A tyrosine on a strand, with hydrophobic side chains and acidic residues nearby, marks the site on this target, an IPExxxVDY family protein from Flavobacteriaceae. The binder is an 84-residue minibinder. Every structure and binding change described here is a computed prediction, not an observation.

Target sequence: MITHRILEDYSEDNFRLFAIHSNVEDHAMAYGLNGALKLRMKRAQSDFDLDQHVTFPFFEWKDELQDITWHLICNSSTTREIGNPGELFPDEPRLNRHYLIPEFKDADYVLRTEVAEEMETEEVLTAILAIPHVITVYEIETATLKSKENLIF

Starting binder: HKKKREKATPEELEEFKKERDEIYEKIEKKLEKTDDPDVKKQLEKYKRVIEFLAKNPIVYRTKSNLKAFRKFFKNVEEFIEENQ

A model of the two together, with the target as the first chain:
Amino acid sequence: MITHRILEDYSEDNFRLFAIHSNVEDHAMAYGLNGALKLRMKRAQSDFDLDQHVTFPFFEWKDELQDITWHLICNSSTTREIGNPGELFPDEPRLNRHYLIPEFKDADYVLRTEVAEEMETEEVLTAILAIPHVITVYEIETATLKSKENLIF
Amino acid sequence: HKKKREKATPEELEEFKKERDEIYEKIEKKLEKTDDPDVKKQLEKYKRVIEFLAKNPIVYRTKSNLKAFRKFFKNVEEFIEENQ
Repeated sequence: MITHRILEDYSEDNFRLFAIHSNVEDHAMAYGLNGALKLRMKRAQSDFDLDQHVTFPFFEWKDELQDITWHLICNSSTTREIGNPGELFPDEPRLNRHYLIPEFKDADYVLRTEVAEEMETEEVLTAILAIPHVITVYEIETATLKSKENLIF
Repeated sequence: HKKKREKATPEELEEFKKERDEIYEKIEKKLEKTDDPDVKKQLEKYKRVIEFLAKNPIVYRTKSNLKAFRKFFKNVEEFIEENQ
């Protein structure tokens, strides 16, 4: 059983999450979000490291005026592994897909923000939906995630 | 109390499920009729989103998410009409 911390409102809105389904590459997604939401996210110097061998590309921006941080994170990462010695073709590379939020494997991106409660959800969703090549977007209620600990930066 | 996360009513959820199933059927019918590989690829992506919604009812429990998905359905219909 994972240790529970009761320091803050741990079952509520320490951050907001939006899942984005889109075919565009990560730089184009960040560019579209920056325009639509007036953000300044840039490719992080290092990838997000979930498990020393599994990393996820991400973009970030700290809004110094509002003291709010924004992250755009790719939801999937692929690693190459050598096959097991007992397999017919042990030297054939194996591709393993890993997910930041496994509950939502089909989501291509996760937009995470530490925004105060006054954020208008429908305005955010409408703005993202208007970005070219965004298929859909929705808010993930963080209280419903089993993988919430993957999102601690 | 936060109205931006207001829950959908059972009636709204049932109507949404009917709309979802109708869009899925339209996608499948269009896939059978089109030979354009770019159109097929886009329809397959739309189809995967619909299948995701069917498997994950938690995502459309809020009115704001329902509205976003209805906009997605409208966009799918427009795509199909534009590629007759």

That tyrosine is target Tyr138. Mutations are always in the binder, and each variant is built on, and compared with, the best design so far.

Problem: Binder Lys3, on the strand, has no steady partner, while Ile58 in helix 3 rests on target Thr144. What happens to binding with K3F and I58L?

Solution: Binding probably improves, and both mutations are kept. Phe3 lies against target Arg16, Leu58 grazes target Glu141, and binder Val49 gains target Thr136. An aromatic ring beside arginine may help, though neither mutation is tested alone.

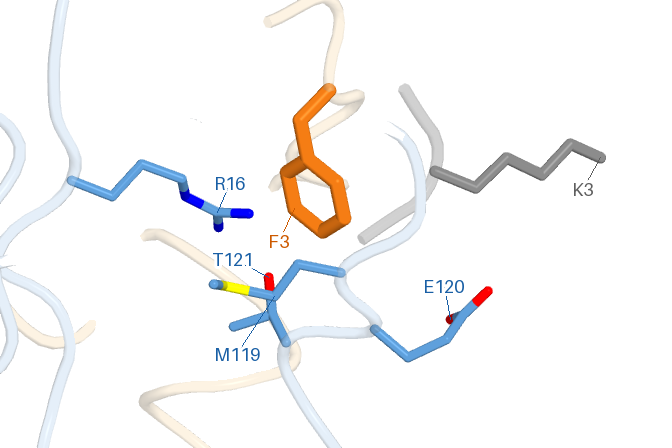
K3F near target Arg16 and Met119, with the old binder overlaid on the new pose, the old side chain gray, the new orange and target residues blue. Dashes in these pictures mark polar contacts in a single prediction; the text counts only contacts that most of the models share.

Problem: In helix 2, binder Arg48 brushes target Asp106, and Phe52 sits against target Phe104 and Tyr138. What would you expect from R48M and F52K?

Solution: Expect much weaker binding, with no reliable pose; the pair is dropped. A lysine charge between aromatic rings is a plausible cause.

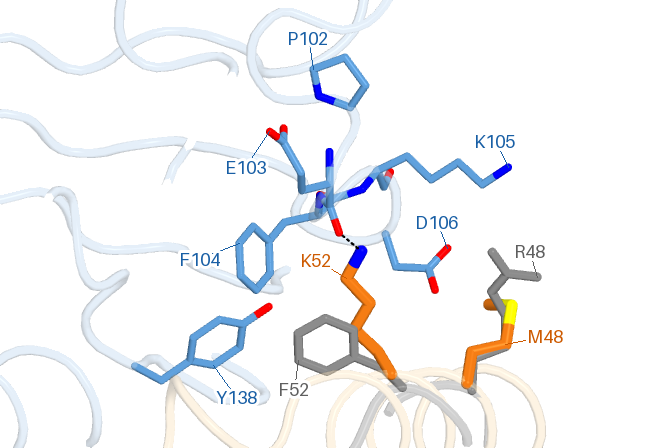
F52K and R48M near target Phe104, Asp106 and Tyr138.

Problem: Binder Lys45 in helix 2 contacts target Ile135, and Leu58 grazes target Glu141. Would you regret ordering K45Q with L58Y?

Solution: Not really; predicted binding is about unchanged, and neither is kept. Gln45 retains target Ile135, suggesting that this contact needs no charge, while Tyr58 finds no steady partner.

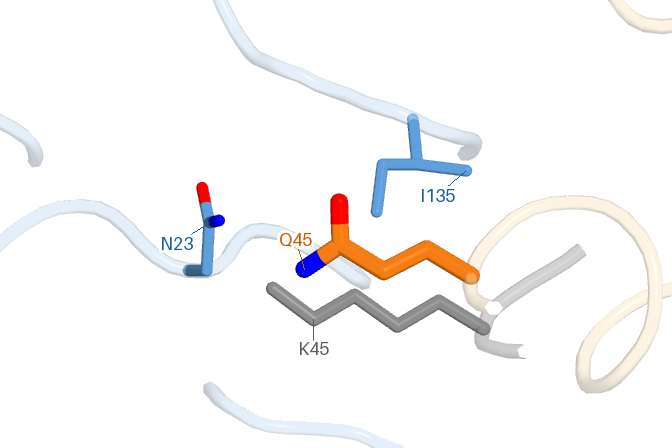
K45Q near target Asn23 and Ile135.

Problem: Binder Lys2, on the strand, skims target Glu117, and Lys45 contacts target Ile135. Would K2F with K45Q mature affinity?

Solution: No, predicted affinity stays flat, and neither is kept. Phe2 meets target Tyr10 and Glu12, and the binder strand gains backbone hydrogen bonds to target Asp9 and Ser11. These gains leave the tie unexplained.

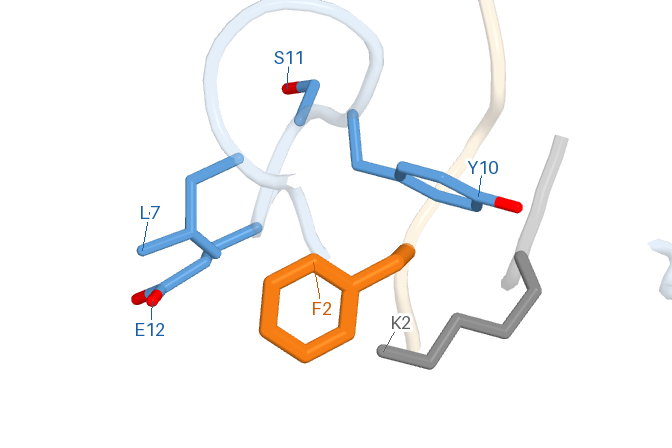
K2F near target Tyr10 and Glu12.

Problem: Binder loop residue Asn56 brushes target Glu103, and Arg61 in helix 3 forms a salt bridge with target Glu141. True or false: N56H with R61L would outperform the best design so far.

Solution: False, it is predicted to underperform and is dropped. His56 remains marginal, Leu61 cannot make the bridge, and binder Val49 and Phe52 lose target Thr136 and Tyr138, respectively. The lost charge pair may contribute.

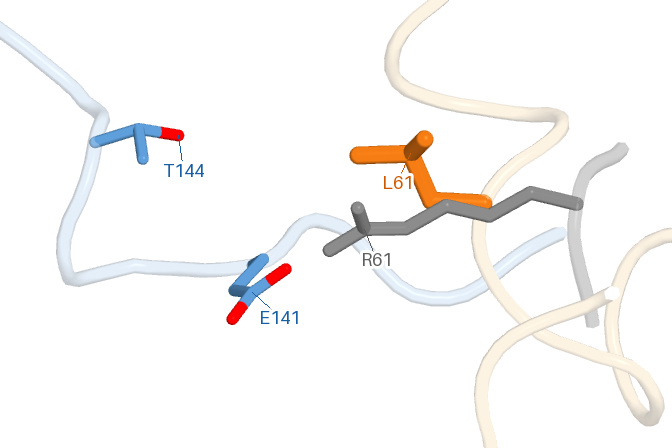
R61L near target Glu141 and Thr144.

Problem: In helix 4, binder Asn65 rests on target Tyr138 and hydrogen-bonds to the backbone of target Glu139, while Lys71 contacts target Leu129. Do N65W and K71L cost us anything?

Solution: Yes, predicted binding falls sharply, no dependable pose emerges, and both are dropped. Tryptophan may be too bulky to take over asparagine's close polar contact.

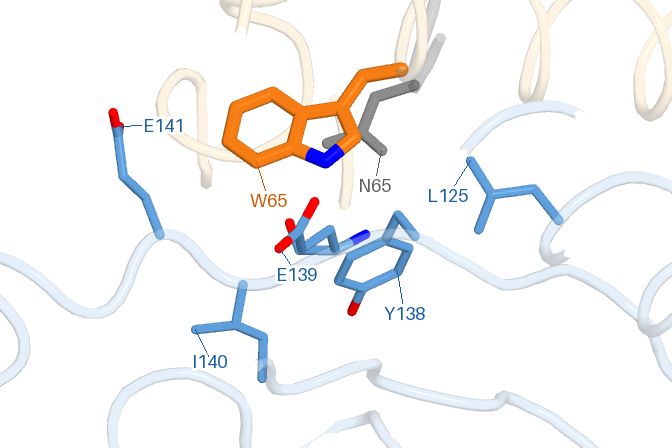
N65W near target Leu125, Tyr138 and Glu139.

Problem: In helix 2, binder Tyr46 leans on target Ile135, and Arg48 brushes target Asp106. What happens to binding with Y46M and R48N?

Solution: It probably stays level, and neither is kept. Both contacts fade, perhaps offset as binder Gln42 reaches target Asn23 and Ile135, and binder Val49 meets target His21.

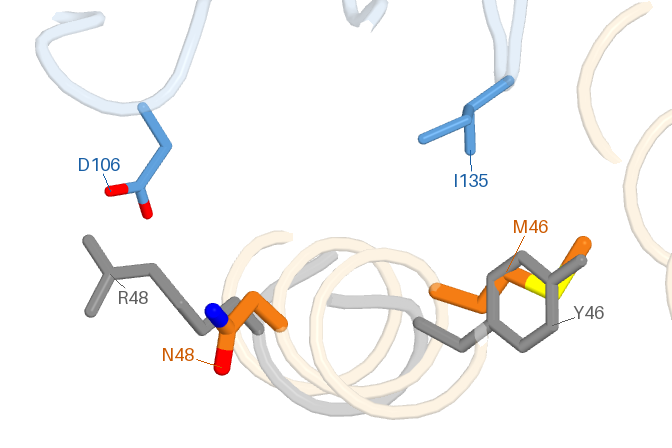
Y46M and R48N near target Asp106 and Ile135.

Problem: Binder Phe3 lies against target Arg16, and Asn65 engages target Tyr138 and the Glu139 backbone. What would you expect from F3Y and N65K?

Solution: Expect far weaker binding, without a trustworthy pose; both are dropped. A second large loss involving Asn65 suggests that its short amide matters, although neither variant isolates it.

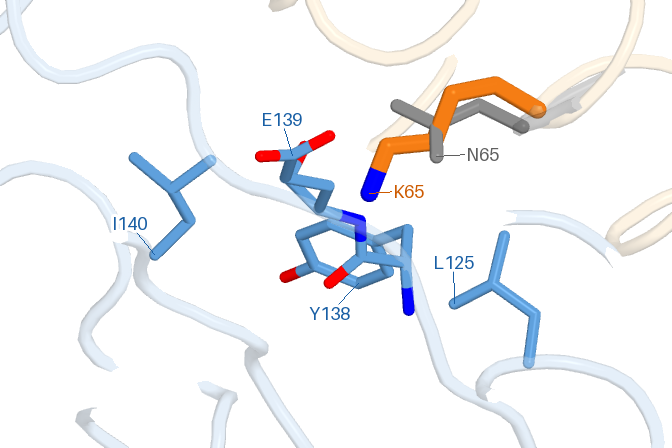
N65K near target Tyr138 and Glu139, with the variant overlaid on the earlier pose.

Problem: Binder loop residue Lys7 has no steady partner, and Phe52 sits against target Phe104 and Tyr138. Would you regret ordering K7L with F52V?

Solution: No, predicted binding improves, and both are kept. Binder Leu7 nestles against target Leu7, Glu8 and Asp9, making a backbone hydrogen bond with the first, while Val52 retains target Phe104. Binder Phe3 gains a backbone bond to target Ser11, and Lys4 a salt bridge to target Glu8. Better strand pairing may explain the gain.

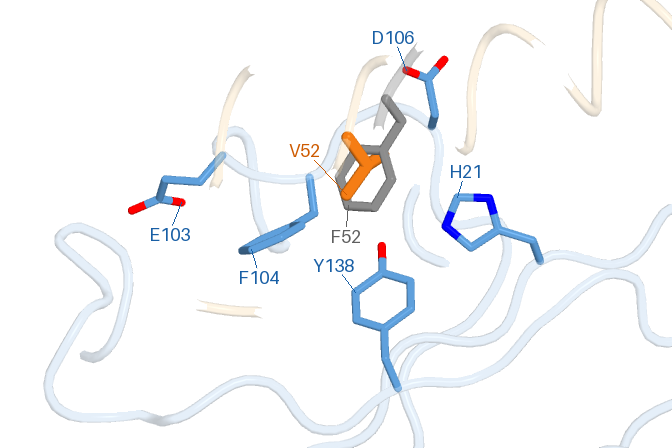
F52V near target His21, Phe104 and Tyr138.

Problem: Binder Lys2 contacts target Glu12, while Phe3 pairs with the backbone of target Ser11 and touches target Asp13 and Arg16. Would K2S with F3S mature affinity?

Solution: No, computed affinity stays flat, and neither is kept. The serines make little contact, and binder Lys4 loses target Glu8 and Tyr10. The contacts do not explain why this is tolerated.

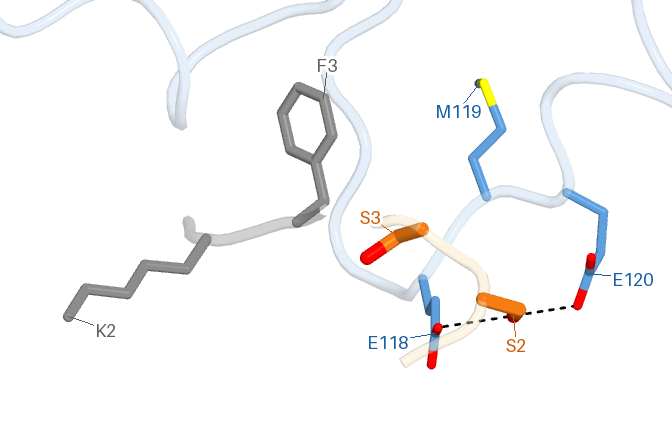
F3S and K2S near target Glu118, Met119 and Glu120, with the old binder overlaid on the new pose.

Problem: Binder Val49 in helix 2 touches target His21 and Thr136, and Lys71 contacts target Leu129. True or false: V49S with K71Q would outperform the best design so far.

Solution: False, the two are predicted to tie, and neither mutation is kept. Ser49 hydrogen-bonds to target His21, perhaps compensating for lost packing, and Gln71 retains target Leu129.

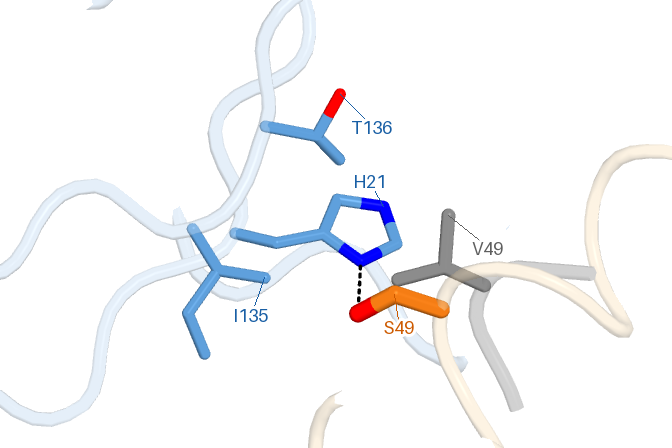
V49S near target His21, Ile135 and Thr136.

Problem: On the binder strand, Lys4 bridges to target Glu8 and touches target Tyr10, while Glu6 skims target Leu7 and Glu8. Do K4L and E6I cost us anything?

Solution: No cost; predicted binding holds, though neither is kept. Leu4 meets target Ile6 and Glu8, and binder Ile6 meets target His4. Binder His1 replaces Phe3 in pairing with target Ser11, suggesting a comparable alternative strand alignment.

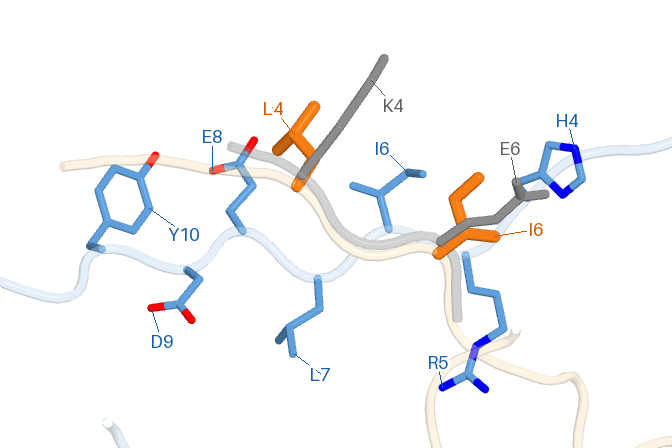
K4L and E6I near target His4, Ile6 and Glu8.

Problem: Binder Val52 rests on target Phe104, and Phe69 in helix 4 on target Tyr138. What happens to binding with V52A and F69I?

Solution: It probably deteriorates greatly, and both are dropped. Ala52 loses steady contact, Ile69 only grazes target Thr136, and the pose shifts, shedding strand contacts. Shrinking both side chains likely underfills the hydrophobic centre.

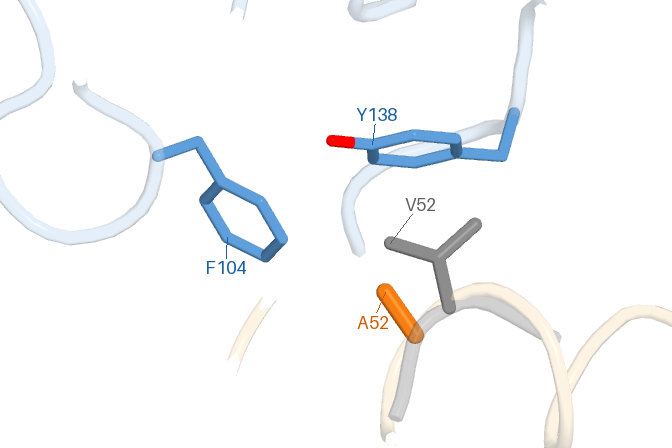
V52A near target Phe104 and Tyr138, with the old binder overlaid on the new pose.

Problem: Binder Leu7 lies along target Leu7, Glu8 and Asp9, and Arg48 rests on target Asp106. What would you expect from L7R and R48H?

Solution: Expect roughly unchanged binding; neither is kept. Arg7 preserves the backbone bond and adds salt bridges to target Asp9 and Glu141, while His48 scarcely reaches target Asp106. The cost of stripping water from the charges may cancel their benefit.

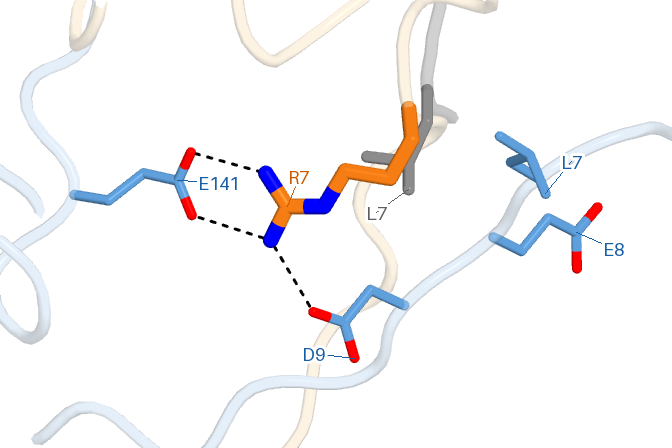
L7R near target Leu7, Asp9 and Glu141.

Problem: Binder Phe3 touches target Ser11, Asp13 and Arg16, and Lys45 contacts target Ile135. Would you regret ordering F3Y with K45L?

Solution: Not really; modelled binding is about the same, and neither is kept. Tyr3 hydrogen-bonds to target Asp13, and Leu45 adds target Asn23, but binder Glu51 nears the like charge of target Asp106. Tolerance of Tyr3 here points toward N65K in the earlier loss.

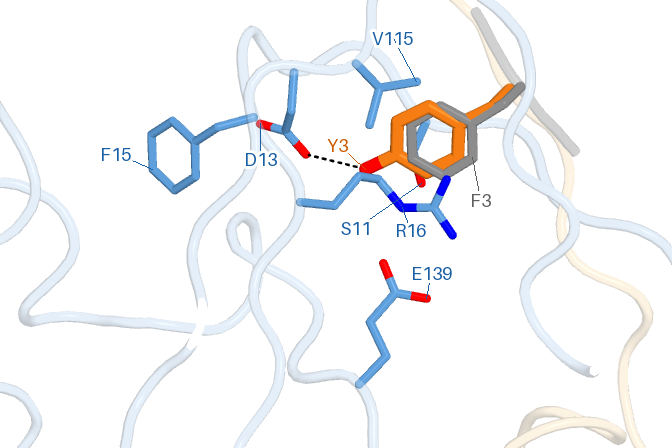
F3Y near target Ser11, Asp13 and Arg16.

Problem: Binder Glu6 skims target Leu7 and Glu8, and Gln42 in helix 2 brushes target Asn23 and Ile135. Would E6I with Q42N mature affinity?

Solution: No, predicted affinity stays flat, and neither is kept. Binder Ile6 settles against target Ile6 and Glu8, while Asn42 remains marginal. Binder Ser64 loses target Thr121, possibly offsetting the new packing.

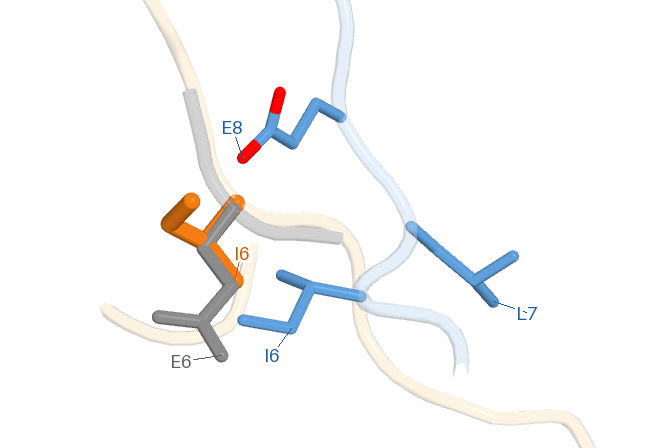
E6I near target Ile6, Leu7 and Glu8.

Problem: The binder's terminal His1 touches target Val115, and Lys45 contacts target Ile135. True or false: H1R with K45R would outperform the best design so far.

Solution: False, a tie is predicted, and neither is kept. Arg45 adds a hydrogen bond to target Asn23 and a salt bridge to target Asp108, while Arg1 only grazes target Asp13. Gains and losses may balance.

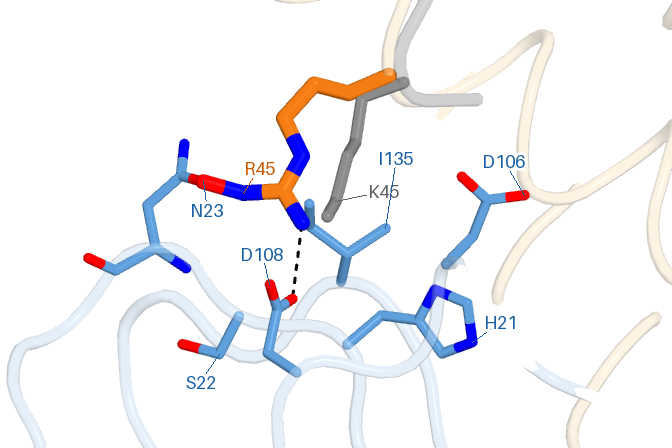
K45R near target Asn23, Asp108 and Ile135.

Problem: Binder Lys2 contacts target Glu12, and Arg48 rests on target Asp106. Do K2R and R48Y cost us anything?

Solution: No cost; predicted binding holds, and neither is kept. Arg2 adds target Tyr10, and Tyr48 hydrogen-bonds to target Asp106. Binder Val49 and Val52 change partners, suggesting that packing is redistributed without improving.

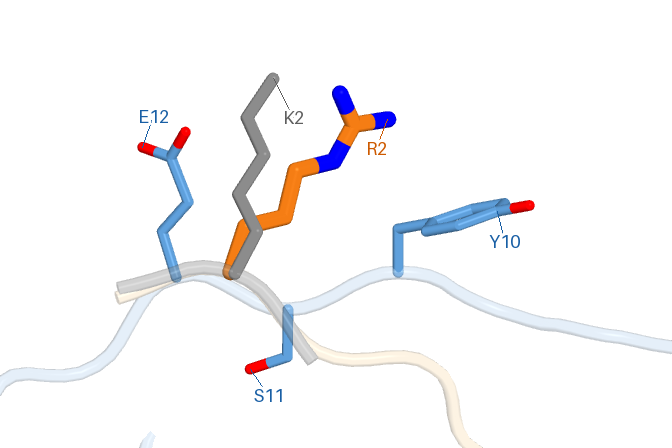
K2R near target Tyr10, Ser11 and Glu12.

The best design overall carries K3F, K7L, F52V and I58L. It has a confidently modelled interface and is predicted to bind far better than the start.

Final binder: HKFKRELATPEELEEFKKERDEIYEKIEKKLEKTDDPDVKKQLEKYKRVIEVLAKNPLVYRTKSNLKAFRKFFKNVEEFIEENQ

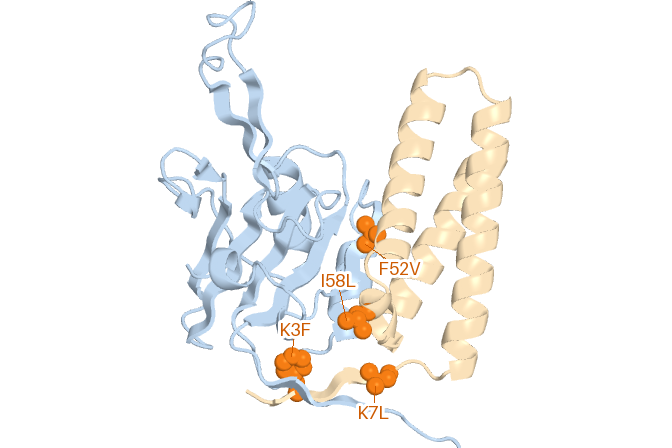
The final complex, with the target pale blue, the binder pale orange and the mutated side chains as orange spheres.

The predictions favor a binder that covers target Phe104 and Tyr138 with hydrophobic side chains, here Val52, Val59 and Phe69. They favor the short amide of binder Asn65 against the backbone of target Glu139, and the positive charge of binder Arg61 near target Glu141. They also favor backbone pairing along target Leu7 to Ser11, with leucine or arginine at binder position 7. Because the mutations come in pairs, these assignments are inferences.

Binder positions 2, 3 and 45 accept varied side chains, and extra polar contacts at 45 or 48 bring no clear predicted gain. The changes to avoid are those found in the variants with weaker predicted binding: a charge at binder position 52, shrinking 52 and 69 together, a long or bulky residue at 65, and removing the charge at 61.